The target is a bacterial toxin, the cytotoxic translational repressor of a toxin-antitoxin stability system. Its site spans an N-terminal strand and the helical stretch that follows, mixing hydrophobic side chains with charged ones. The binder is a nanobody.

Target sequence: MTWTVILTGRAYKQLKKLPTTIQDLADAAIHDLEAAGPKPMGWDVRKTGDDEYRLRLTYRYRMRYRVVGGQLQIEVFYLGHRKDAYR

Starting nanobody: QVQLQESGGGLVQPGGSLRLSCAASGFIPILRATGWFRQAPGKEREFVAASNDFRGTTNYADSVKGRFTISTDNAKNTVYLQMNSLNSGDTAVYYCAAGGFGSRRPTTPESYYYWGQGTQVTVSS

The predicted pose of the binder on its target:
Amino acid sequence: MTWTVILTGRAYKQLKKLPTTIQDLADAAIHDLEAAGPKPMGWDVRKTGDDEYRLRLTYRYRMRYRVVGGQLQIEVFYLGHRKDAYR
Amino acid sequence: QVQLQESGGGLVQPGGSLRLSCAASGFIPILRATGWFRQAPGKEREFVAASNDFRGTTNYADSVKGRFTISTDNAKNTVYLQMNSLNSGDTAVYYCAAGGFGSRRPTTPESYYYWGQGTQVTVSS
């Protein structure tokens, strides 16, 4: 069973500004979300609210996402530095 | 789930043209690399063309440069391959592929996660 992962317009713009090594990690993480859903093995994932999660790309960079439309759909709404992740 | 479906193949005379289409469903390909590969009988699958809208790049195999053009229509979630000046060396099954937006190796099949079933192109007199 595979999951559909989408990015908000904000998250897409954030992704384009990230260093290429972080973009590669985000790509790998999104692929794993598609295969396994919101808690893929091999990533440091924490639940941060109802249907909301935070995934650590590196020490400094975070991906935040939510499950939408019930199940099998994930919306990435944040990609960026950990200090700005919850503003 | 992501699905890719090719169309537009067929029989064409040398020098002719065909336009292949690859319809995507299940996600929006604007965030991913897309590519075309081909495989003739008894040969390894070979790279033809790739586009990465996220990185703003395109790549072509030397054997098709100047004759083939890859393009996308995001409103239709469709990737195209315009093939001009076809010759017998272009006879093959053509496969559409989609991979991650971060891929920096567009000519490598392993960079692509999703594949269509293929469409036959035959160039003969």

Numbering runs sequentially along each chain and follows no antibody scheme. All structures and changes in binding here are computed, not measured. Each mutant is made from, and compared with, the template, meaning the best design so far. Mutations are always in the nanobody.

## Mutant 1

F54→Y is expected to be a weaker binder. In the template, this CDR2 phenylalanine lies against target Y12, L15, K16 and Q23. Tyrosine adds only a hydroxyl, yet the mutant cannot be placed reliably, suggesting little room for a polar group at the ring's tip.

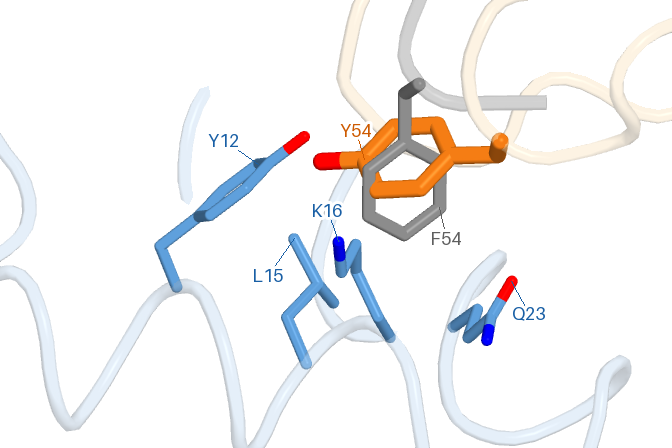
F54→Y beside target Y12, L15, K16 and Q23, with the old side chain gray, the new one orange and target residues blue. Dashes in these pictures mark polar contacts in a single prediction; a bond that most other predictions lack is treated as absent in the text.

## Mutant 2

R32→K + F101→L gives a predicted loss. R32 in CDR1 forms a salt bridge with target E34, while F101 in CDR3 covers target L15, Q23, A26, D27 and I30. Lysine keeps the charge, whereas leucine gives up the broad ring. The mutant's pose is uncertain, and the two effects cannot be separated.

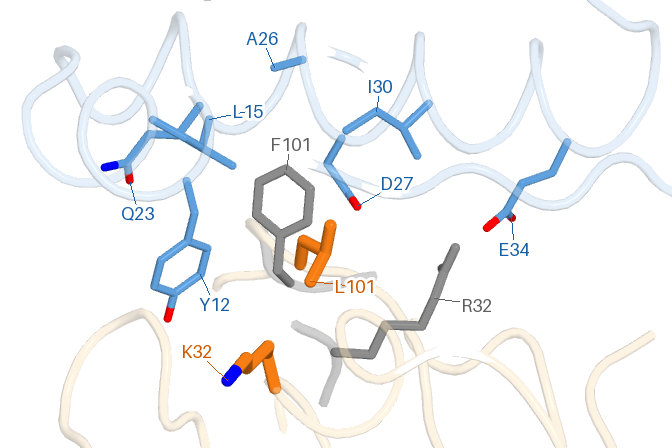
R32→K + F101→L with target L15, Q23, D27, I30 and E34.

## Mutant 3

T108→V leaves predicted affinity about the same. Neither side chain at this CDR3 position makes lasting contact with the target, so replacing a hydroxyl with a methyl probably matters little.

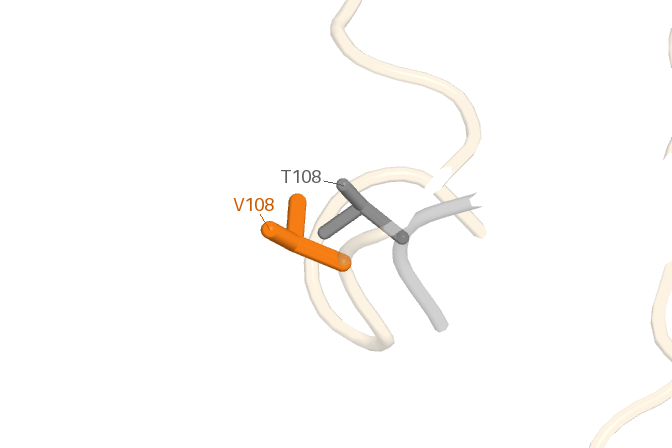
T108→V, with no target residue near enough to draw.

## Mutant 4

With Y113→H, predicted affinity decreases. The CDR3 tyrosine rests against target H31. Histidine's smaller, more polar ring may cover that partner less well, though no dependable pose emerges to check this.

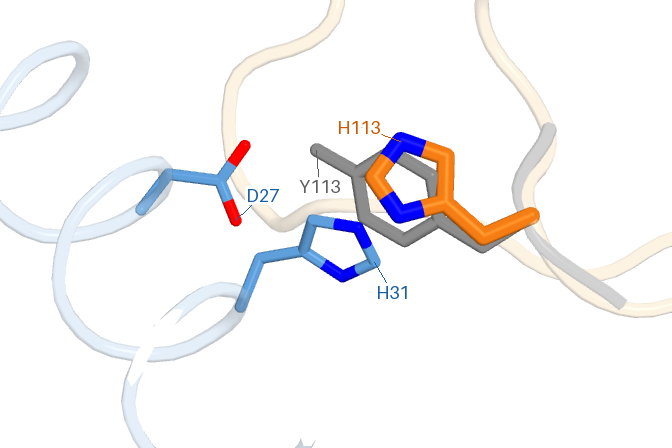
Y113→H overlaid on the template's pose, near target D27 and H31.

## Mutant 5

Y113→L is also a predicted loss. Leucine offers target H31 a hydrophobic surface but no flat ring, and the binding mode becomes unclear. Hydrophobicity alone seems insufficient.

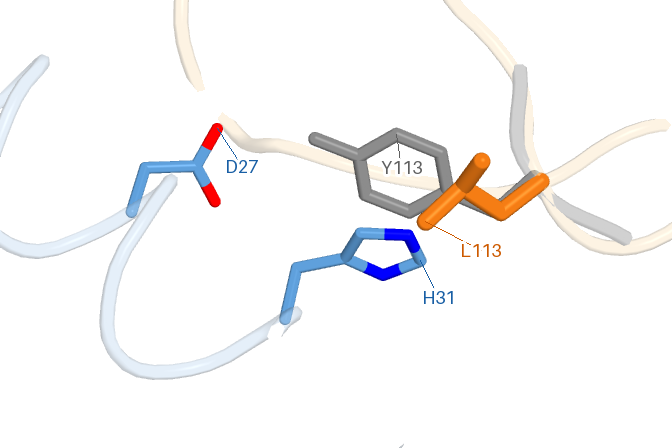
Y113→L overlaid on the template's pose, near target D27 and H31.

## Mutant 6

Y113→R is expected to bind more weakly. A flexible cation replaces the ring against target H31, and the pose is again unresolved despite the nearby acid, target D27. Together, the substitutions at 113 suggest a preference for a large aromatic side chain.

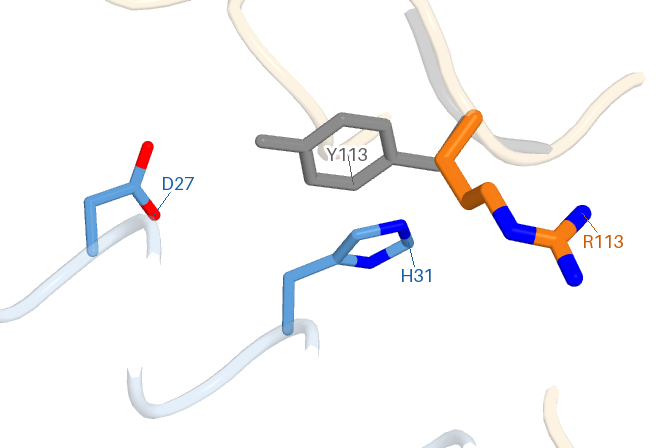
Y113→R overlaid on the template's pose, near target D27 and H31.

## Mutant 7

Predicted affinity falls with R55→N. This CDR2 arginine forms a salt bridge with target D24, which the short, neutral asparagine cannot reproduce. The mutant has no well-defined pose, but leaving D24 without that positive partner is a plausible cause.

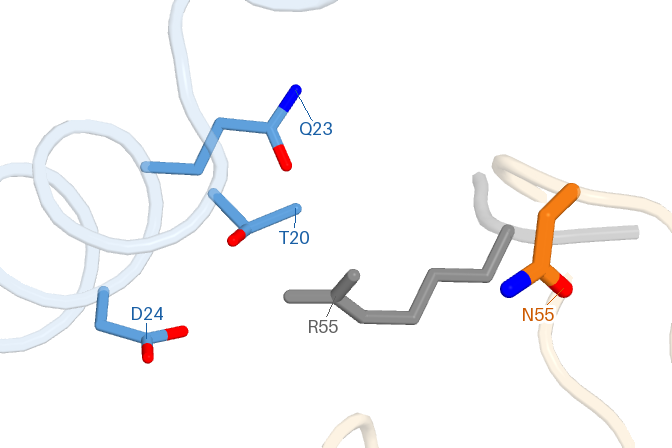
R55→N overlaid on the template's pose, near target T20, Q23 and D24.

## Mutant 8

G102→R brings a large predicted gain. The CDR3 glycine only grazes target D24 and D27. Arginine lies along Q23, D24 and D27, forming a salt bridge with D24 and a backbone hydrogen bond to D27.

Nanobody R55 loses its own bridge to D24, so that acid changes partners. The benefit probably comes from combining charge pairing with packing where glycine offers no side chain. This mutant becomes the template.

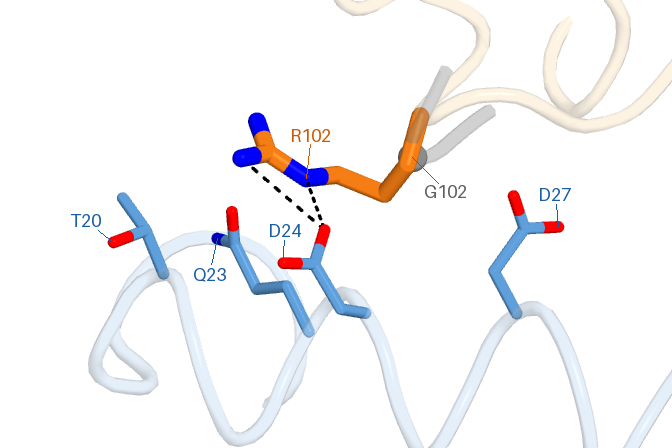
G102→R with target T20, Q23, D24 and D27.

## Mutant 9

I28→V + D53→L is expected to be a weaker binder. I28 in CDR1 packs against I6 on the target's strand, which the shorter valine hardly reaches. Position 53 in CDR2 has no consistent target contact either way. Lost packing is the visible explanation, though an indirect effect of L53 remains possible.

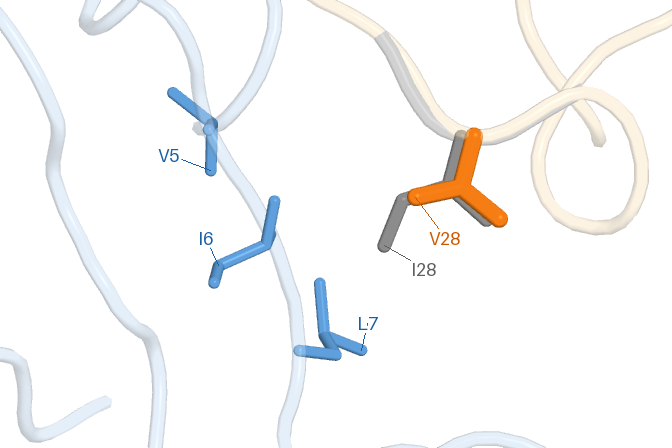
I28→V beside target V5, I6 and L7.

## Mutant 10

P29→L + R32→K increases predicted affinity greatly. In CDR1, K32 preserves the salt bridge to target E34, and position 29 makes no sustained contact before or after. Neighboring I28, however, now also packs against target T4.

Removing proline may let the loop settle along the strand, but neither mutation is tested alone. Lysine's acceptance here points to F101→L as the likelier problem in mutant 2. Both mutations join R102 in the new template.

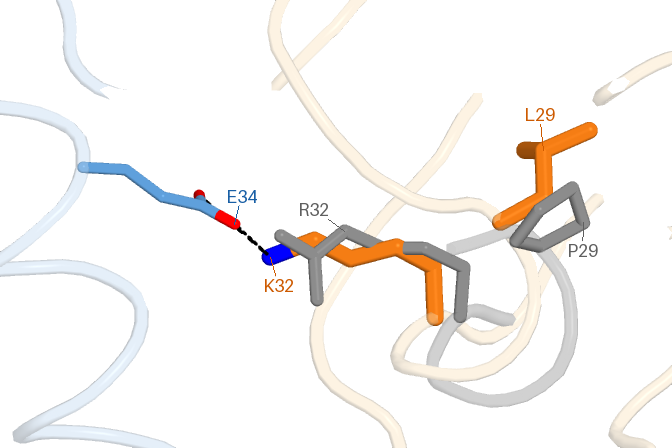
P29→L + R32→K, with target E34.

## Mutant 11

L31→M + F101→N produces a large predicted loss. In this template, L31 in CDR1 contacts target L7 and Y12, while F101 packs against target L15 and D27. Methionine is more flexible than leucine, and asparagine is small and polar. Either could loosen the packing, but the mutant yields no trustworthy pose.

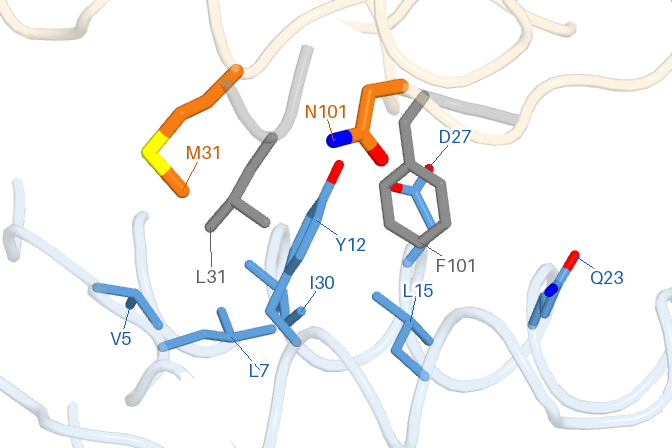
L31→M + F101→N with target L7, Y12, L15, D27 and I30.

## Mutant 12

F54→N + Y114→R is expected to be a much weaker binder. N54 merely brushes target Y12 and K16, losing phenylalanine's broad packing and its backbone hydrogen bond to K16. In CDR3, Y114 packs against target H31 and hydrogen-bonds to E34, whereas R114 offers only a salt bridge to E34. Nanobody R102 also loses contact with target T20. The new charge pair apparently cannot make up for the lost packing.

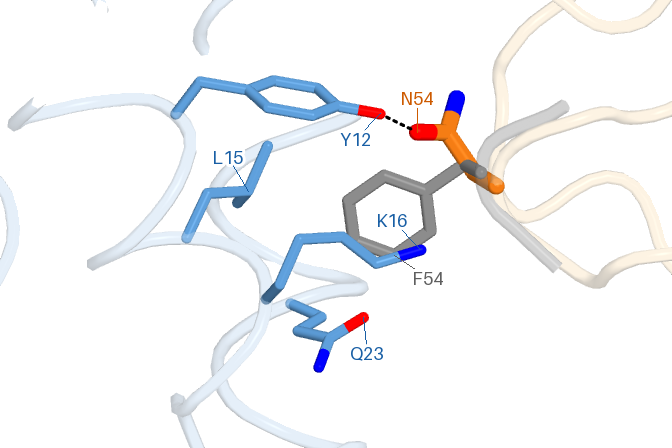
F54→N with target Y12, L15, K16 and Q23.

## Mutant 13

Predicted affinity drops sharply with L31→R + S103→E. R31 keeps contact with target Y12 but loses L7, and nanobody I28 and I30 lose target T4 and Y12, respectively. Nanobody G26 gains a backbone hydrogen bond to T4, and F101 gains contact with target A26.

In CDR3, E103 skims target D27, as serine does. A charge at the hydrophobic patch may disturb CDR1, and the two acids may repel, but their shares are unknown.

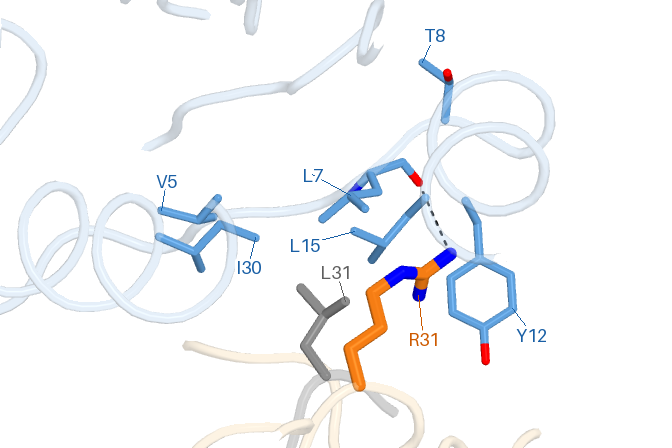
L31→R with target V5, L7, Y12, L15 and I30.

## Mutant 14

S103→H gives a predicted loss. Histidine, like serine, has only marginal contact with target D27, so the contacts do not explain the result.

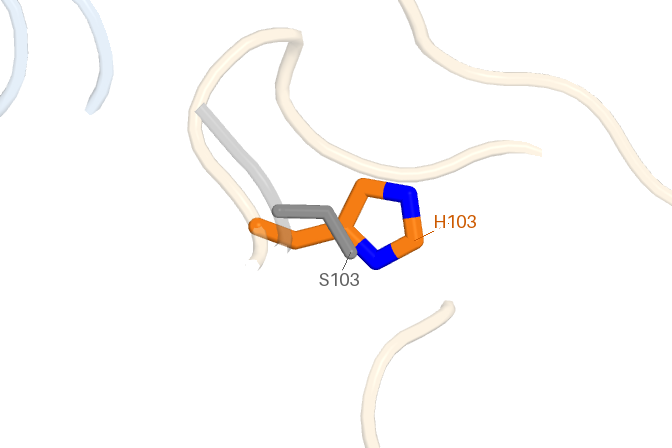
S103→H, with no target residue near enough to draw.

## Mutant 15

D53→E + S103→V makes little difference to predicted affinity. Position 53 still has no regular target partner, and V103 gives up serine's faint contact with target D27. Nanobody Y114 gains a hydrogen bond to target H31, with no net predicted benefit. The template is unchanged.

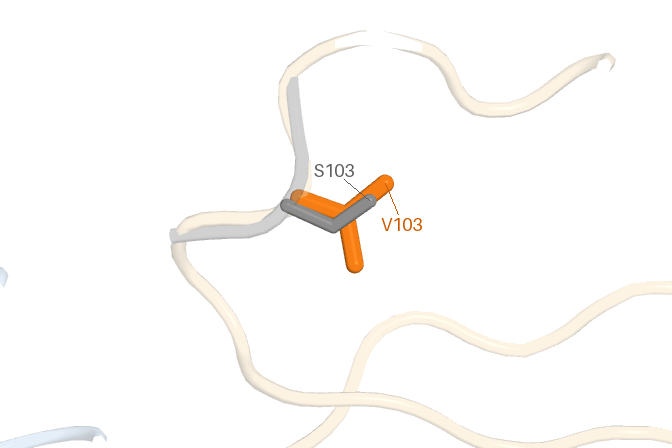
S103→V, with no target residue near enough to draw.

## Mutant 16

I28→M + F101→H is a large predicted loss. M28 keeps target I6 but loses T4. H101 still packs against target D27, but without phenylalanine's contact with L15 or its backbone hydrogen bond to D27. A smaller, polar ring probably suits L15 poorly, though both mutations shed contacts.

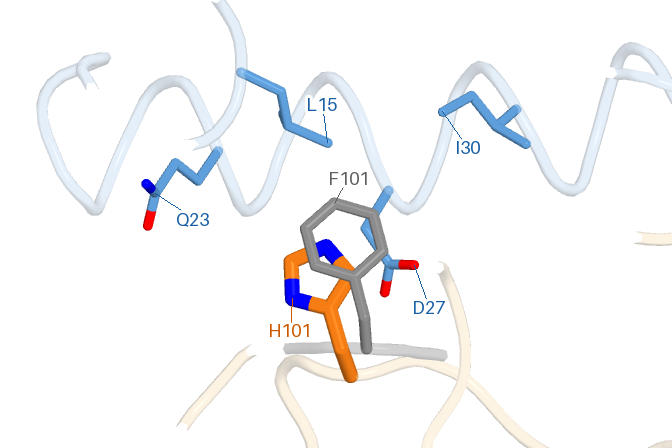
F101→H with target L15, Q23, D27 and I30.

## Mutant 17

With F54→L + Y114→F, predicted affinity decreases steeply. L54 retains target Y12, L15 and K16, but loses Q23 and the backbone hydrogen bond to K16. F114 lacks the hydroxyl that bonds to target E34 and no longer packs against H31. Nanobody F101 picks up target Q23, yet these conservative changes together seem to cost too much fit.

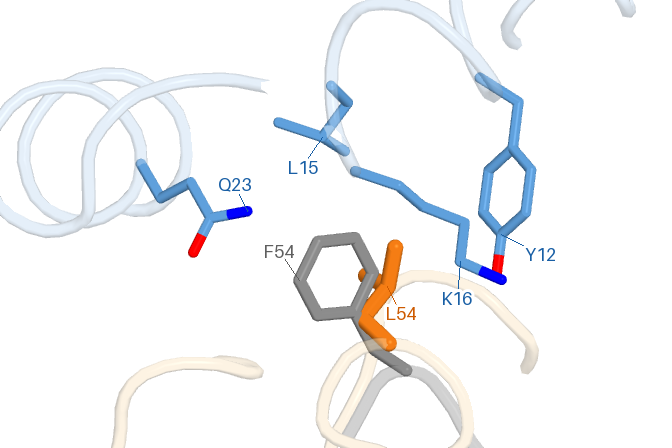
F54→L with target Y12, L15, K16 and Q23.

## Mutant 18

F54→L + F101→G is expected to bind far more weakly. The mutations remove both rings that meet target L15, and glycine also makes CDR3 more flexible. No convincing pose remains, consistent with these rings anchoring the interface.

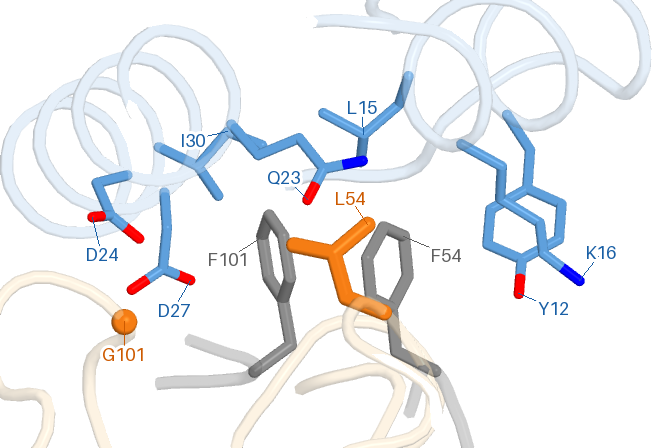
F54→L + F101→G with target Y12, L15, K16, Q23 and D27.

## Mutant 19

L31→F + F101→V results in a large predicted loss. F31 adds target I6 to its contacts with L7 and Y12, but nanobody I30 loses Y12. V101 keeps the backbone hydrogen bond to target D27 while losing the packing against L15 and D27. Extra bulk at 31 apparently does not replace the ring at 101, and may carry its own cost.

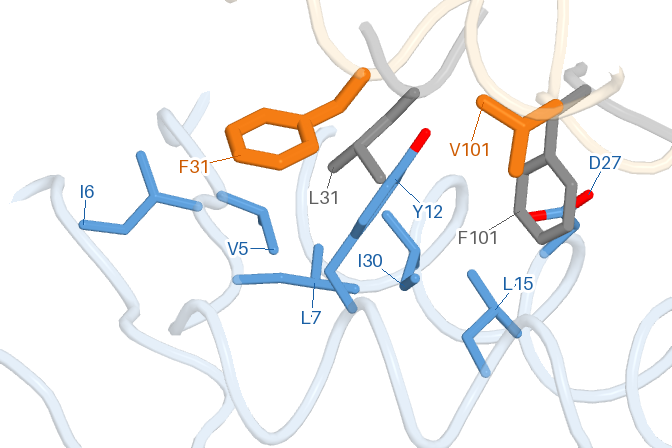
L31→F + F101→V with target I6, L7, Y12, L15 and D27.

## What the target wants

The best design is mutant 10, carrying P29→L + R32→K + G102→R. It has a confidently modelled interface and is expected to be a much stronger binder than the starting nanobody.

Final nanobody: QVQLQESGGGLVQPGGSLRLSCAASGFILILKATGWFRQAPGKEREFVAASNDFRGTTNYADSVKGRFTISTDNAKNTVYLQMNSLNSGDTAVYYCAAGGFRSRRPTTPESYYYWGQGTQVTVSS

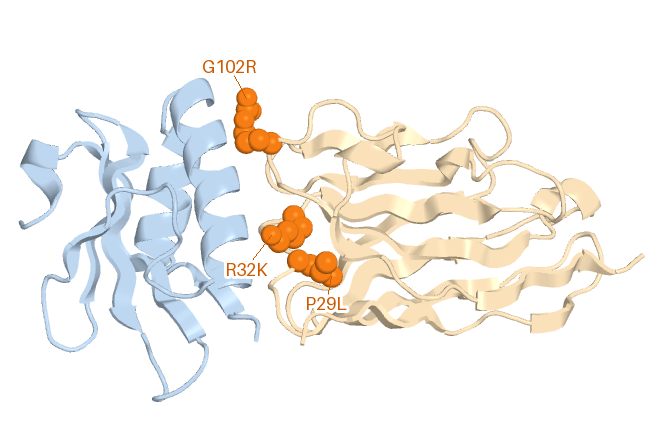
The final complex, with the target pale blue, the nanobody pale orange and side chains that differ from the start as orange spheres.

The predictions favor phenylalanine at nanobody positions 54 and 101, both packed against target L15. Even tyrosine at 54 is a predicted loss. So is every mutant that replaces F101, although each carries a second mutation. In CDR1, they favor the aliphatic I28, I30 and L31 against target T4, I6, L7 and Y12, with L29 and K32 adopted as a pair.

The target's acids are best met, in these models, by R102 and R104 at D24 and by K32 at E34. R102 also packs along the helix, and it and F101 make backbone hydrogen bonds to target D27. Tyrosines at 113 and 114 cover target H31, with Y114 also bonding to E34.

The predictions argue against shrinking these aromatic residues, putting polar or charged groups into the hydrophobic contacts, trading a ring for a salt bridge, or placing histidine at 103. Conservative changes at 53 and 108, and valine at 103, appear tolerated but bring no predicted gain.